The surface this binder covers, on a bacterial DNA-binding protein, combines a cluster of glutamates, a helix bearing serines, a phenylalanine and a histidine, and loops that mix hydrophobic and charged side chains. The binder, a miniprotein of 93 residues, meets it with its third and fourth helices. All structures and outcomes here are predicted, and none is measured.

The target sequence is: MDEKVKKWVIKAMEDYKTVENEFKLSEEEIVTSSVCFHCQQFVEKMLKAFLTSKGIDFGRTHNLEFLIKLCSDIDSEFKKLDVGNLSDYAVEVRYADEFYIPTLEEAKQAFEIAKKAKEFIFRKMEIREDELK

The starting binder sequence is: SNAADAAEAAEIQRMAEALENYPPEEFEKQLKKVVAKVAKLPLFTRKQVRQARFLLELYQIFIEDAEEAGDEDEDEIQAFGARVARSMQKILQ

Backbone model:
């Protein structure tokens, strides 16, 4: 695996593990804003890892739909990747006077999306988790 | 004990209110001070402490991302810091 690609995947997995650890807490202690933010960051970084592996320049962006569009131009199966409301968490951070606090149900849905995205993109990139050490 | 705790809570609230007035080169240092005080006092719930720590993490991630991209727009950094500061005030209420 190319070092630039590996760096993106390692950084994405730090976000993913942060979310996994959060869900080990009791429901009333879960910081849902952290969950949703890190789920969005994970998917964004994984899409960037895929594009980097293909030599595609994506510029400076946090727009998941744009990144998915670039990915789907290379591999049309990326059109099947449903990111639900994840893009709202990046946009709200940039434009609101304060950060939105998601519900626990929204956080659970964000993590389900992240888990599906991990499975899909890891398969597409043929990533083995033991390569990331 | 109760009067001292109320005085400390009021001080932390004032520190959180002042955060958005710091320039970017001082903001993280002052944010760390607020988080450290929130974490030390029994007045704040474990969730409030964790929320405060997330706001510090969020700021640090934003700054690191901007540095890696070579995009260190001071106005954008200051606007992000203001959002962090206002969110801190909200969680400490």
């Amino acid at each position: 695996m190319d070092e630039k690609v590996k760096k993106w995947v390692i950084k994405a997995m730090e976000d993913y593990k942060t979310v996994e650890n959060e869900f080990k807490l009791s429901e009333e202690e879960i910081v849902t804003s952290s969950v949703c933010f890190h789920c969005q960051q994970f998917v964004e970084k994984m899409l960037k890892a895929f594009l980097t592996s293909k030599g595609i320049d994506f510029g400076r962006t946090h727009n998941l739909e744009f990144l998915i569009k670039l990915c789907s131009d290379i591999d049309s199966e990326f059109k099947k990747l449903d990111v639900g409301n994840l893009s709202d968490y990046a946009v709200e951070v940039r434009y609101a006077d304060e950060f939105y606090i998601p519900t626990l149900e929204e956080a659970k849905q964000a993590f389900e999306i992240a888990k599906k995205a991990k499975e899909f993109i890891f398969r597409k990139m043929e990533i083995r988790e033991d390569e990331l050490k | 004990s109760n009067a001292a705790d109320a005085a400390e809570a009021a001080e932390i609230q004032r520190m959180a209110e002042a955060l958005e007035n710091y320039p970017p080169e001082e903001f993280e240092k002052q944010l760390k001070k607020v988080v450290a005080k929130v974490a030390k006092l029994p007045l704040f719930t474990r969730k409030q402490v964790r929320q405060a720590r997330f706001l510090l993490e969020l700021y640090q991630i934003f700054i690191e991302d901007a540095e890696e991209a070579g995009d260190e727009d001071e106005d954008e950094i200051q606007a992000f810091g203001a959002r962090v500061a206002r969110s801190m005030q909200k969680i400490l209420q």

Each mutant is made from the current lead, the best design so far, and compared with it. The starting binder is the first lead.

Does predicted binding survive F54V and R83Q intact? No, it weakens greatly. On helix 3, binder Phe54 lies against target Ser33, Ser34 and Phe37, whereas the smaller valine reaches only Ser34. On helix 4, binder Arg83 hydrogen-bonds to the backbone of target Val93, Arg94 and Ala96; glutamine loses these bonds and keeps only contact with target Phe99. Either loss could be responsible, and neither substitution is kept.

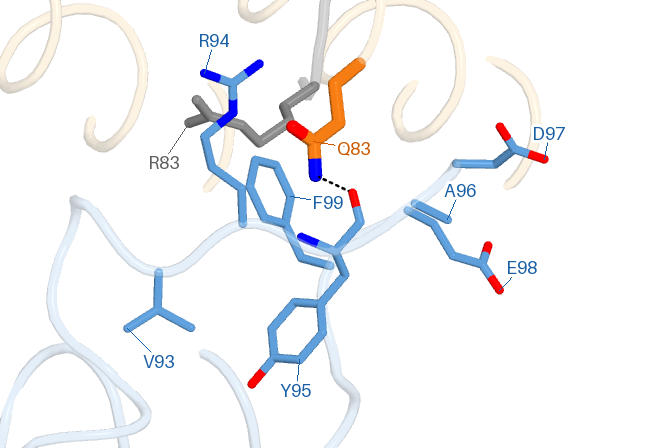
R83Q is shown beside target residues Val93 to Phe99, with the old side chain gray, the new one orange and the target's residues blue. These views use one predicted model apiece and draw its polar contacts as dashes; the text follows the consensus of the predictions, so the two can differ.

Does the mutant with F54I and R83Q retain less predicted affinity than the current lead? Yes, far less. It cannot be placed reliably on the target, so its contacts are unknown. Isoleucine lacks the flat ring of binder Phe54, and glutamine lacks the charge and reach of Arg83, which plausibly loosens both helices at once.

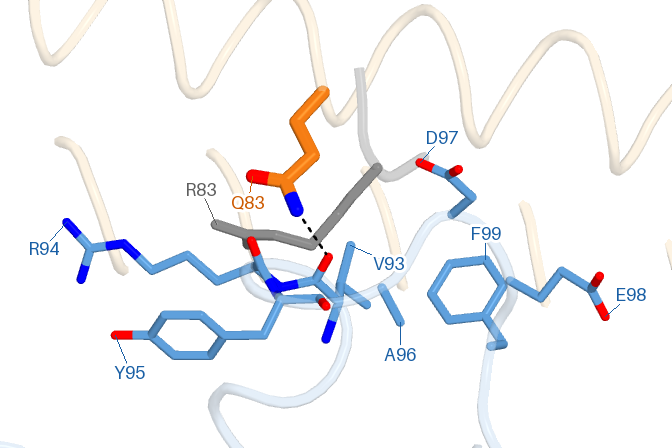
R83Q appears with the target loop from Val93 to Phe99.

Do F54M and E57D reduce predicted binding? Yes, sharply. In the lead, binder Glu57 hydrogen-bonds to target His38, one helical turn from the binder's Phe54 ring. The mutant shortens the acid and trades the ring for a flexible chain. No trustworthy bound arrangement emerges, so contacts cannot show which matters more.

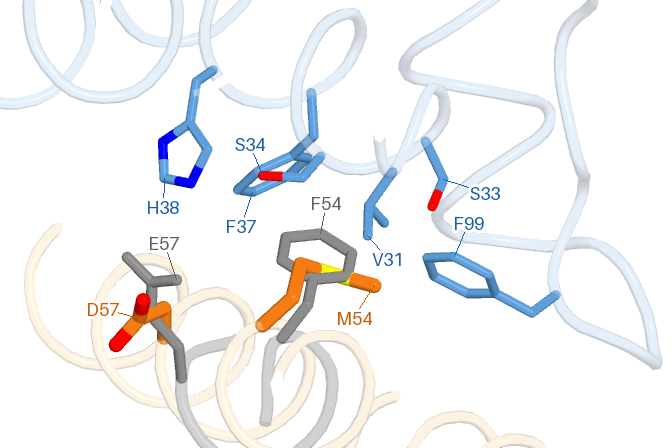
F54M and E57D are drawn with target Ser33, Ser34, Phe37 and His38.

Is binding expected to survive R50F and R83F intact? No, it weakens severely. Binder Arg50, on helix 3, forms a salt bridge with target Glu22 and a hydrogen bond to the Glu29 backbone, while binder Arg83 bonds to the target's loop backbone. A phenylalanine side chain can do neither job. That is a plausible cause, although the mutant's position on the target is uncertain.

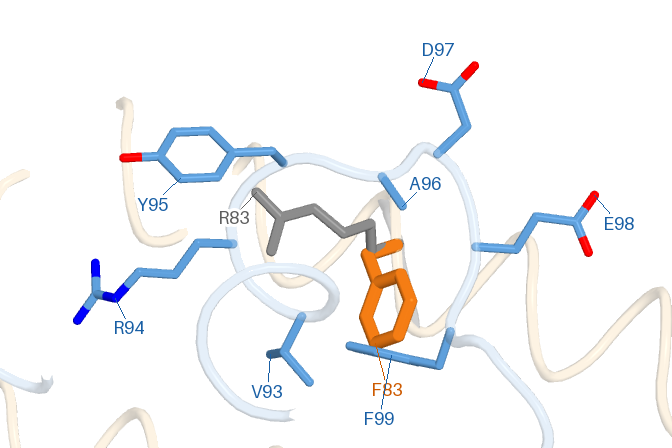
R83F is shown near target Val93 to Phe99, with the mutant laid onto the earlier design's pose.

Does the mutant with E57N and K90L hold less computed affinity than the current lead? Yes, it holds less. Binder Asn57 only grazes target His38, where glutamate makes a hydrogen bond. On helix 4, leucine gives up the salt bridge from binder Lys90 to target Glu98 and finds no lasting partner. A new contact between binder Ala69 and target Arg60 apparently does not compensate.

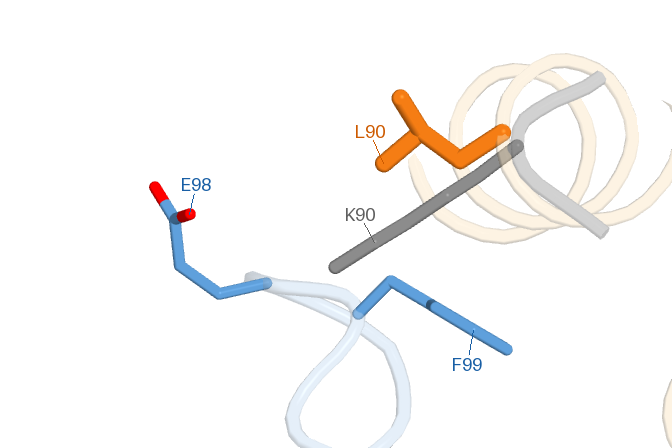
K90L is drawn beside target Glu98 and Phe99.

Do F54L and E57D reduce modelled binding? Yes, by a wide margin. Binder Leu54 still meets target Ser33 and Ser34 but misses Phe37, and Asp57 loses the bond to target His38. Every replacement of binder Phe54 so far fares badly, suggesting that contact between aromatic rings matters, though each comes with a second substitution. The starting binder remains the lead.

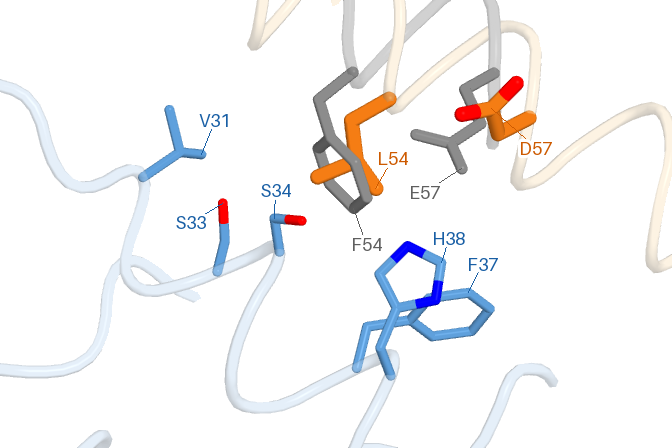
F54L and E57D appear with target Val31, Ser33, Ser34, Phe37 and His38.

Does predicted binding survive Q51F and D65E intact? Yes, and it improves. Both positions lie on helix 3. Binder Gln51 touches only target Val31, whereas phenylalanine spreads across Val31, Ser33 and Ile101, a largely nonpolar patch suited to a ring. Binder Asp65 hardly reaches target His62, but glutamate, one carbon longer, hydrogen-bonds to it. Either may supply the gain, and both are carried forward in the new lead.

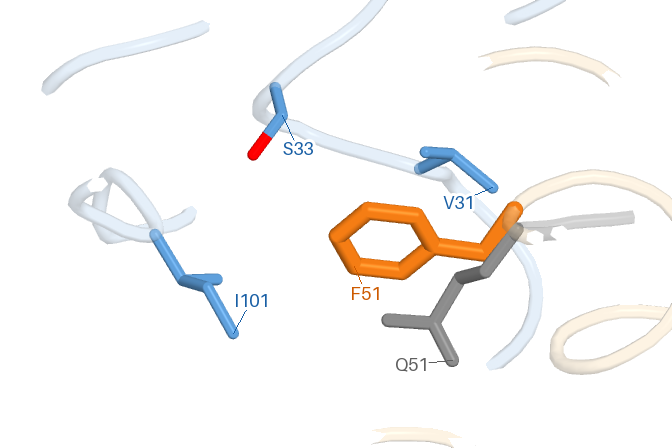
Q51F is shown with target Val31, Ser33 and Ile101.

Does the mutant with A69G and E76F retain less predicted affinity than the current lead? No, it retains about the same. Binder position 69, on helix 3, skims target Arg60 either way. Binder Glu76, on helix 4, has no stable partner in this lead, and phenylalanine there settles against target Arg94 and Tyr95. Other contacts come and go, including the loss of binder Arg50's bond to the target Glu29 backbone, so the effects may cancel. The lead is unchanged.

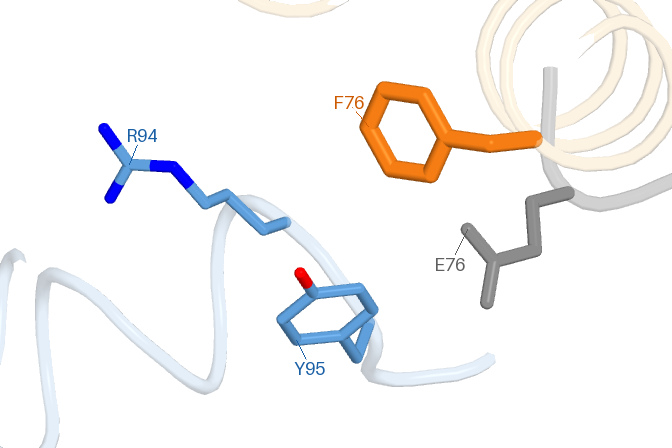
E76F is drawn with target Arg94 and Tyr95.

Are L55V and A79M predicted to reduce binding? Yes, they reduce it. Binder position 55, on helix 3, touches target Phe99 as either leucine or valine, and position 79, on helix 4, makes no lasting target contact before or after. The contacts explain little, although binder Phe62 loses touch with target Val91. Valine's poorer fit to helices may contribute.

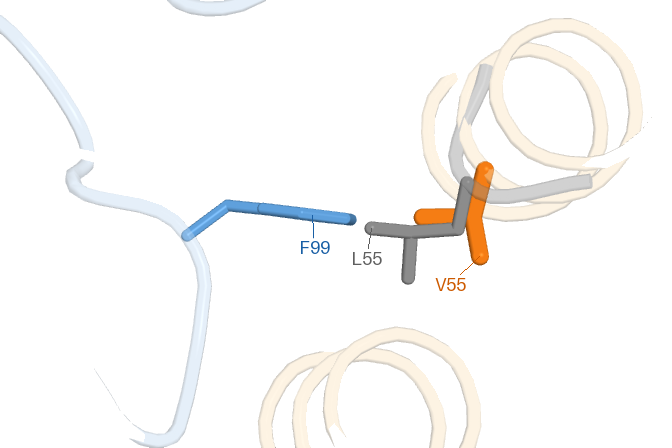
L55V appears beside target Phe99.

Does computed binding come through R83Y and S87A intact? Yes, and it strengthens. On helix 4, binder Arg83 and Ser87 give up hydrogen bonds to the backbone of target Ala96 and Phe99, respectively. In exchange, the tyrosine lies against target Arg94 and Phe99, and the alanine against Phe99. Binder Phe51 also gains contact with that residue, and binder Lys90 bonds to its backbone. Enclosing the target's ring may be worth more than the lost bonds. Both substitutions join the lead.

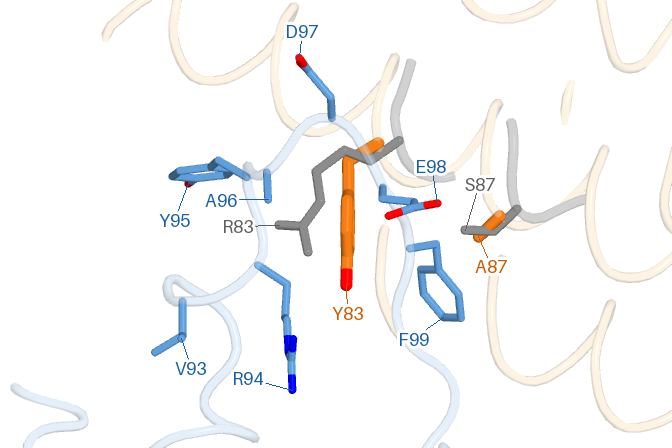
R83Y and S87A are shown along the target loop from Val93 to Phe99.

Does the mutant with F51G and F80Y keep less modelled affinity than the current lead? No, it keeps roughly as much. Glycine abandons binder Phe51's contacts with target Ser33, Phe99 and Ile101 and only brushes Val31. On helix 4, the ring at binder position 80 shifts from target Tyr95 to Val91. The tyrosine may offset a loss, or Phe51 may matter less than its contacts imply. The pair is not adopted.

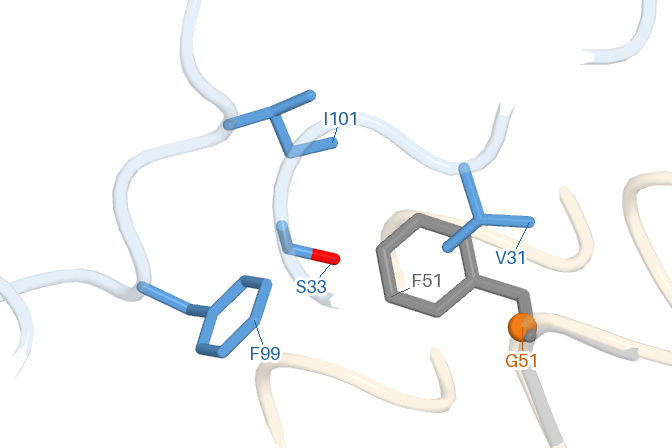
F51G is drawn with target Val31, Ser33, Phe99 and Ile101.

Do F80Y and A85S reduce predicted binding? No, they increase it. Binder Phe80 rests on target Tyr95, whereas tyrosine lies against Val91 and hydrogen-bonds to its backbone, as the added hydroxyl allows. Binder Glu57 also regains its bond to target His38. Position 85, also on helix 4, has no stable target contact as either residue, so the tyrosine is the likelier cause, though it is not tested alone. This mutant becomes the lead.

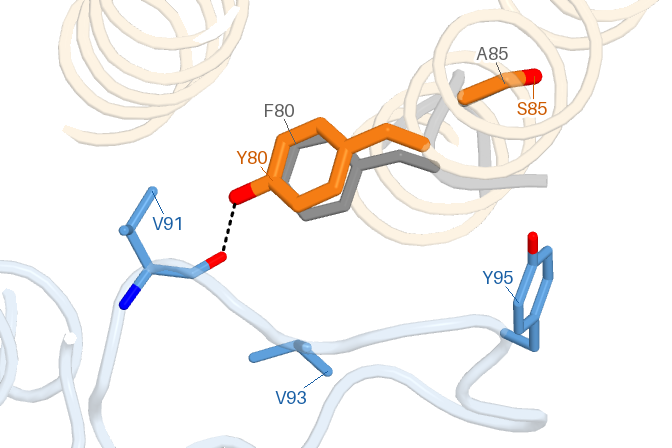
F80Y and A85S appear with target Val91, Val93 and Tyr95.

Is binding predicted to survive R50I and E76V intact? No, it weakens greatly. In this lead, binder Arg50 forms salt bridges with target Glu22 and Glu29, and binder Glu76 pairs with target Arg94. Isoleucine keeps only the contact with target Val31, and valine just skims Tyr95. Since an earlier mutant tolerates losing Glu76, suspicion falls on position 50, although Glu76 is unpaired in that earlier lead.

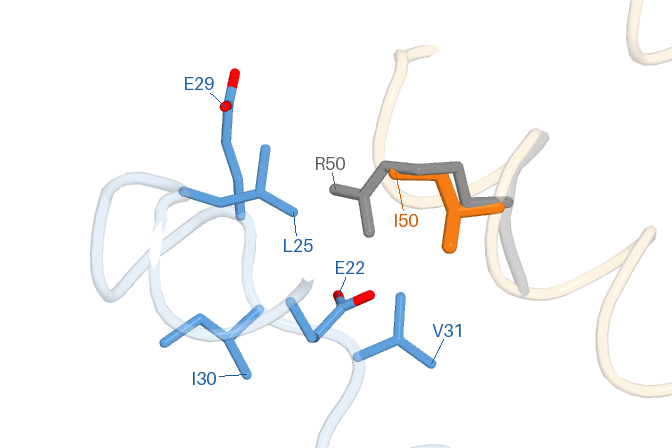
R50I is shown with target Glu22, Leu25, Glu29 and Val31.

Does the mutant with K47E and F51M retain less expected affinity than the current lead? Yes, much less. Binder Lys47, on helix 3, lies against target Glu29; glutamate loses that contact, and binder Arg50 loses its salt bridge to the same residue. Methionine at 51 keeps target Val31 and Ile101 but not Ser33 or Phe99. Given that glycine at 51 is tolerated alongside F80Y, repulsion between the new acid and the target's glutamates seems the likelier problem.

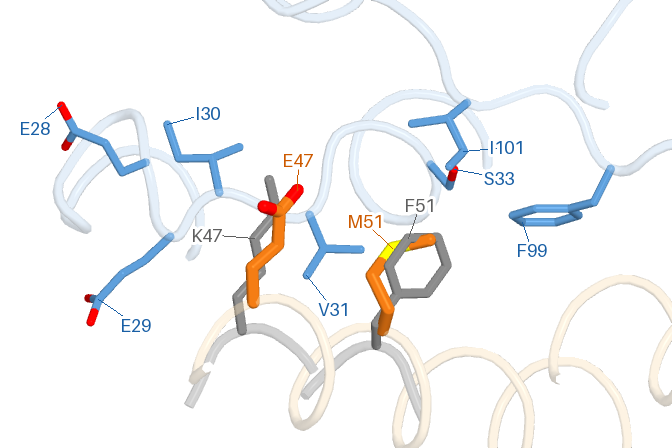
K47E and F51M are drawn with target Glu28 to Val31, Ser33, Phe99 and Ile101.

Do R50V and F51L reduce computed binding? Yes, steeply. Binder Val50 touches target Val31 but cannot pair with Glu22 or Glu29, and Leu51 keeps target Val31 and Phe99 while losing Ser33 and Ile101. The binder's hydrogen bonds to target His38 and His62 also disappear. Binder Arg46 picks up a salt bridge to target Glu22, apparently too little to repair the damage.

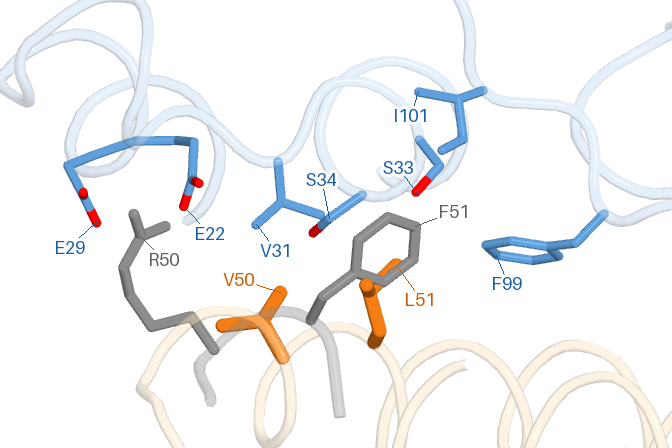
R50V and F51L appear with target Glu22, Glu29, Val31, Ser33, Phe99 and Ile101.

Does modelled binding survive Q78R and Y80D intact? No, it weakens. Binder position 78, on helix 4, has no lasting target partner either way. Aspartate at 80 exchanges the tyrosine's hold on target Val91 for a salt bridge with Arg94, while binder Glu76 loses its own bridge to that arginine. The new ion pair may therefore merely replace an existing one, at the cost of the ring and its hydrogen bond.

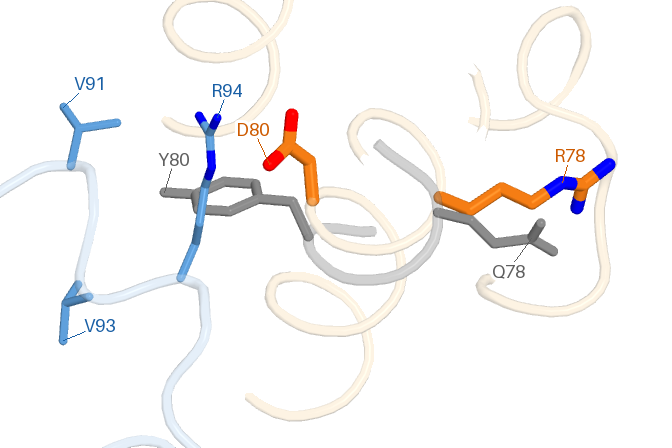
Q78R and Y80D are shown with target Val91, Val93 and Arg94.

Does the mutant with R46A and R50L retain less predicted affinity than the current lead? Yes, it retains less. On helix 3, binder Arg46 pairs with target Glu29, and Arg50 with target Glu22 and Glu29. Alanine still touches Glu29, and leucine makes only glancing contact with target Leu25, Glu29 and Val31. Lost charge pairing is the probable cause, consistent with the other mutants lacking Arg50.

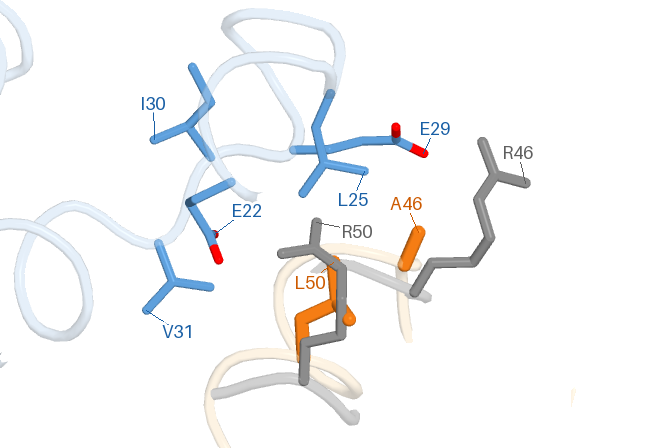
R46A and R50L are drawn with target Glu22, Leu25, Glu29 and Val31.

Are R86Y and K90M expected to reduce binding? No, it holds about level. On helix 4, binder Arg86 gives up a hydrogen bond to the target Asp97 backbone, and tyrosine instead rests on Ala96 and Phe99. Methionine loses binder Lys90's salt bridge to target Glu98 but also lies against Phe99. New nonpolar contact may balance the lost polar bonds, and the lead stays as it is.

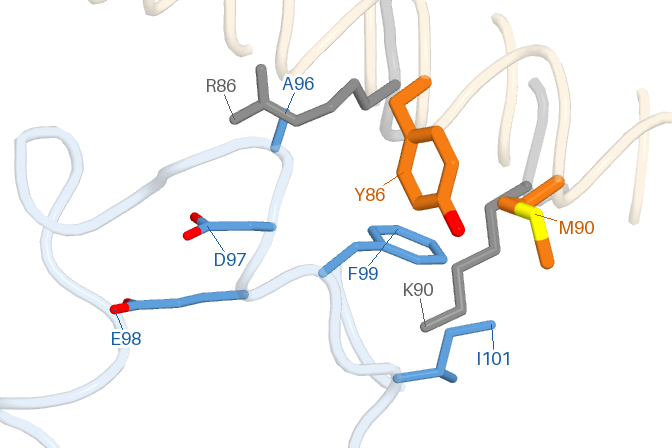
R86Y and K90M appear with target Ala96 to Phe99 and Ile101.

The best design overall carries Q51F, D65E, F80Y, R83Y, A85S and S87A, and it is predicted to bind far better than the starting binder, with a confidently modelled interface.

Its sequence is: SNAADAAEAAEIQRMAEALENYPPEEFEKQLKKVVAKVAKLPLFTRKQVRFARFLLELYQIFIEEAEEAGDEDEDEIQAYGAYVSRAMQKILQ

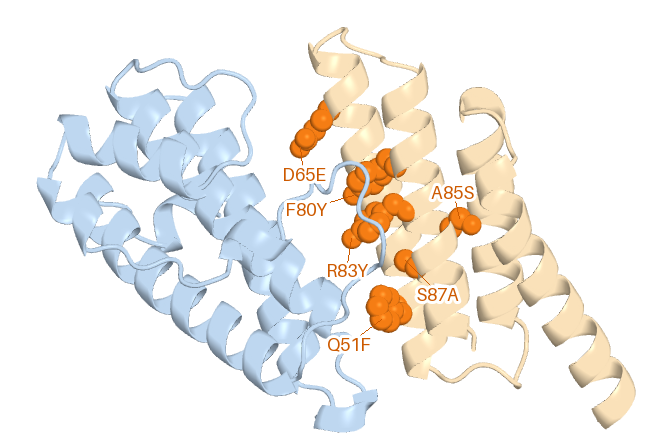
The whole final complex is shown with the target pale blue, the binder pale orange and the side chains that differ from the start as orange spheres.

Because substitutions come in pairs, the lessons for single positions are inferences. On helix 3, the predictions favor positive charge facing target Glu22 and Glu29, above all binder Arg50, supported by Arg46 and Lys47. They favor phenylalanine at binder position 54, joining Leu58 and Ile61 around target Phe37, and glutamates at 57 and 65, long enough to reach target His38 and His62. Binder Phe51 suits the patch around target Val31 and Ile101, though it may not be indispensable.

On helix 4, the predictions favor tyrosine at 80, bonded to the backbone of target Val91, and tyrosine at 83 with alanine at 87, which help binder Phe51 and Leu55 surround target Phe99. Binder positions 86 and 90 accept either the charged pair or tyrosine with methionine, and Glu76 offers a partner for target Arg94. The designs predicted to do worse warn against hydrophobic residues at binder position 50, acids at 47 or 80, nonaromatic residues at 54 and shorter side chains at 57.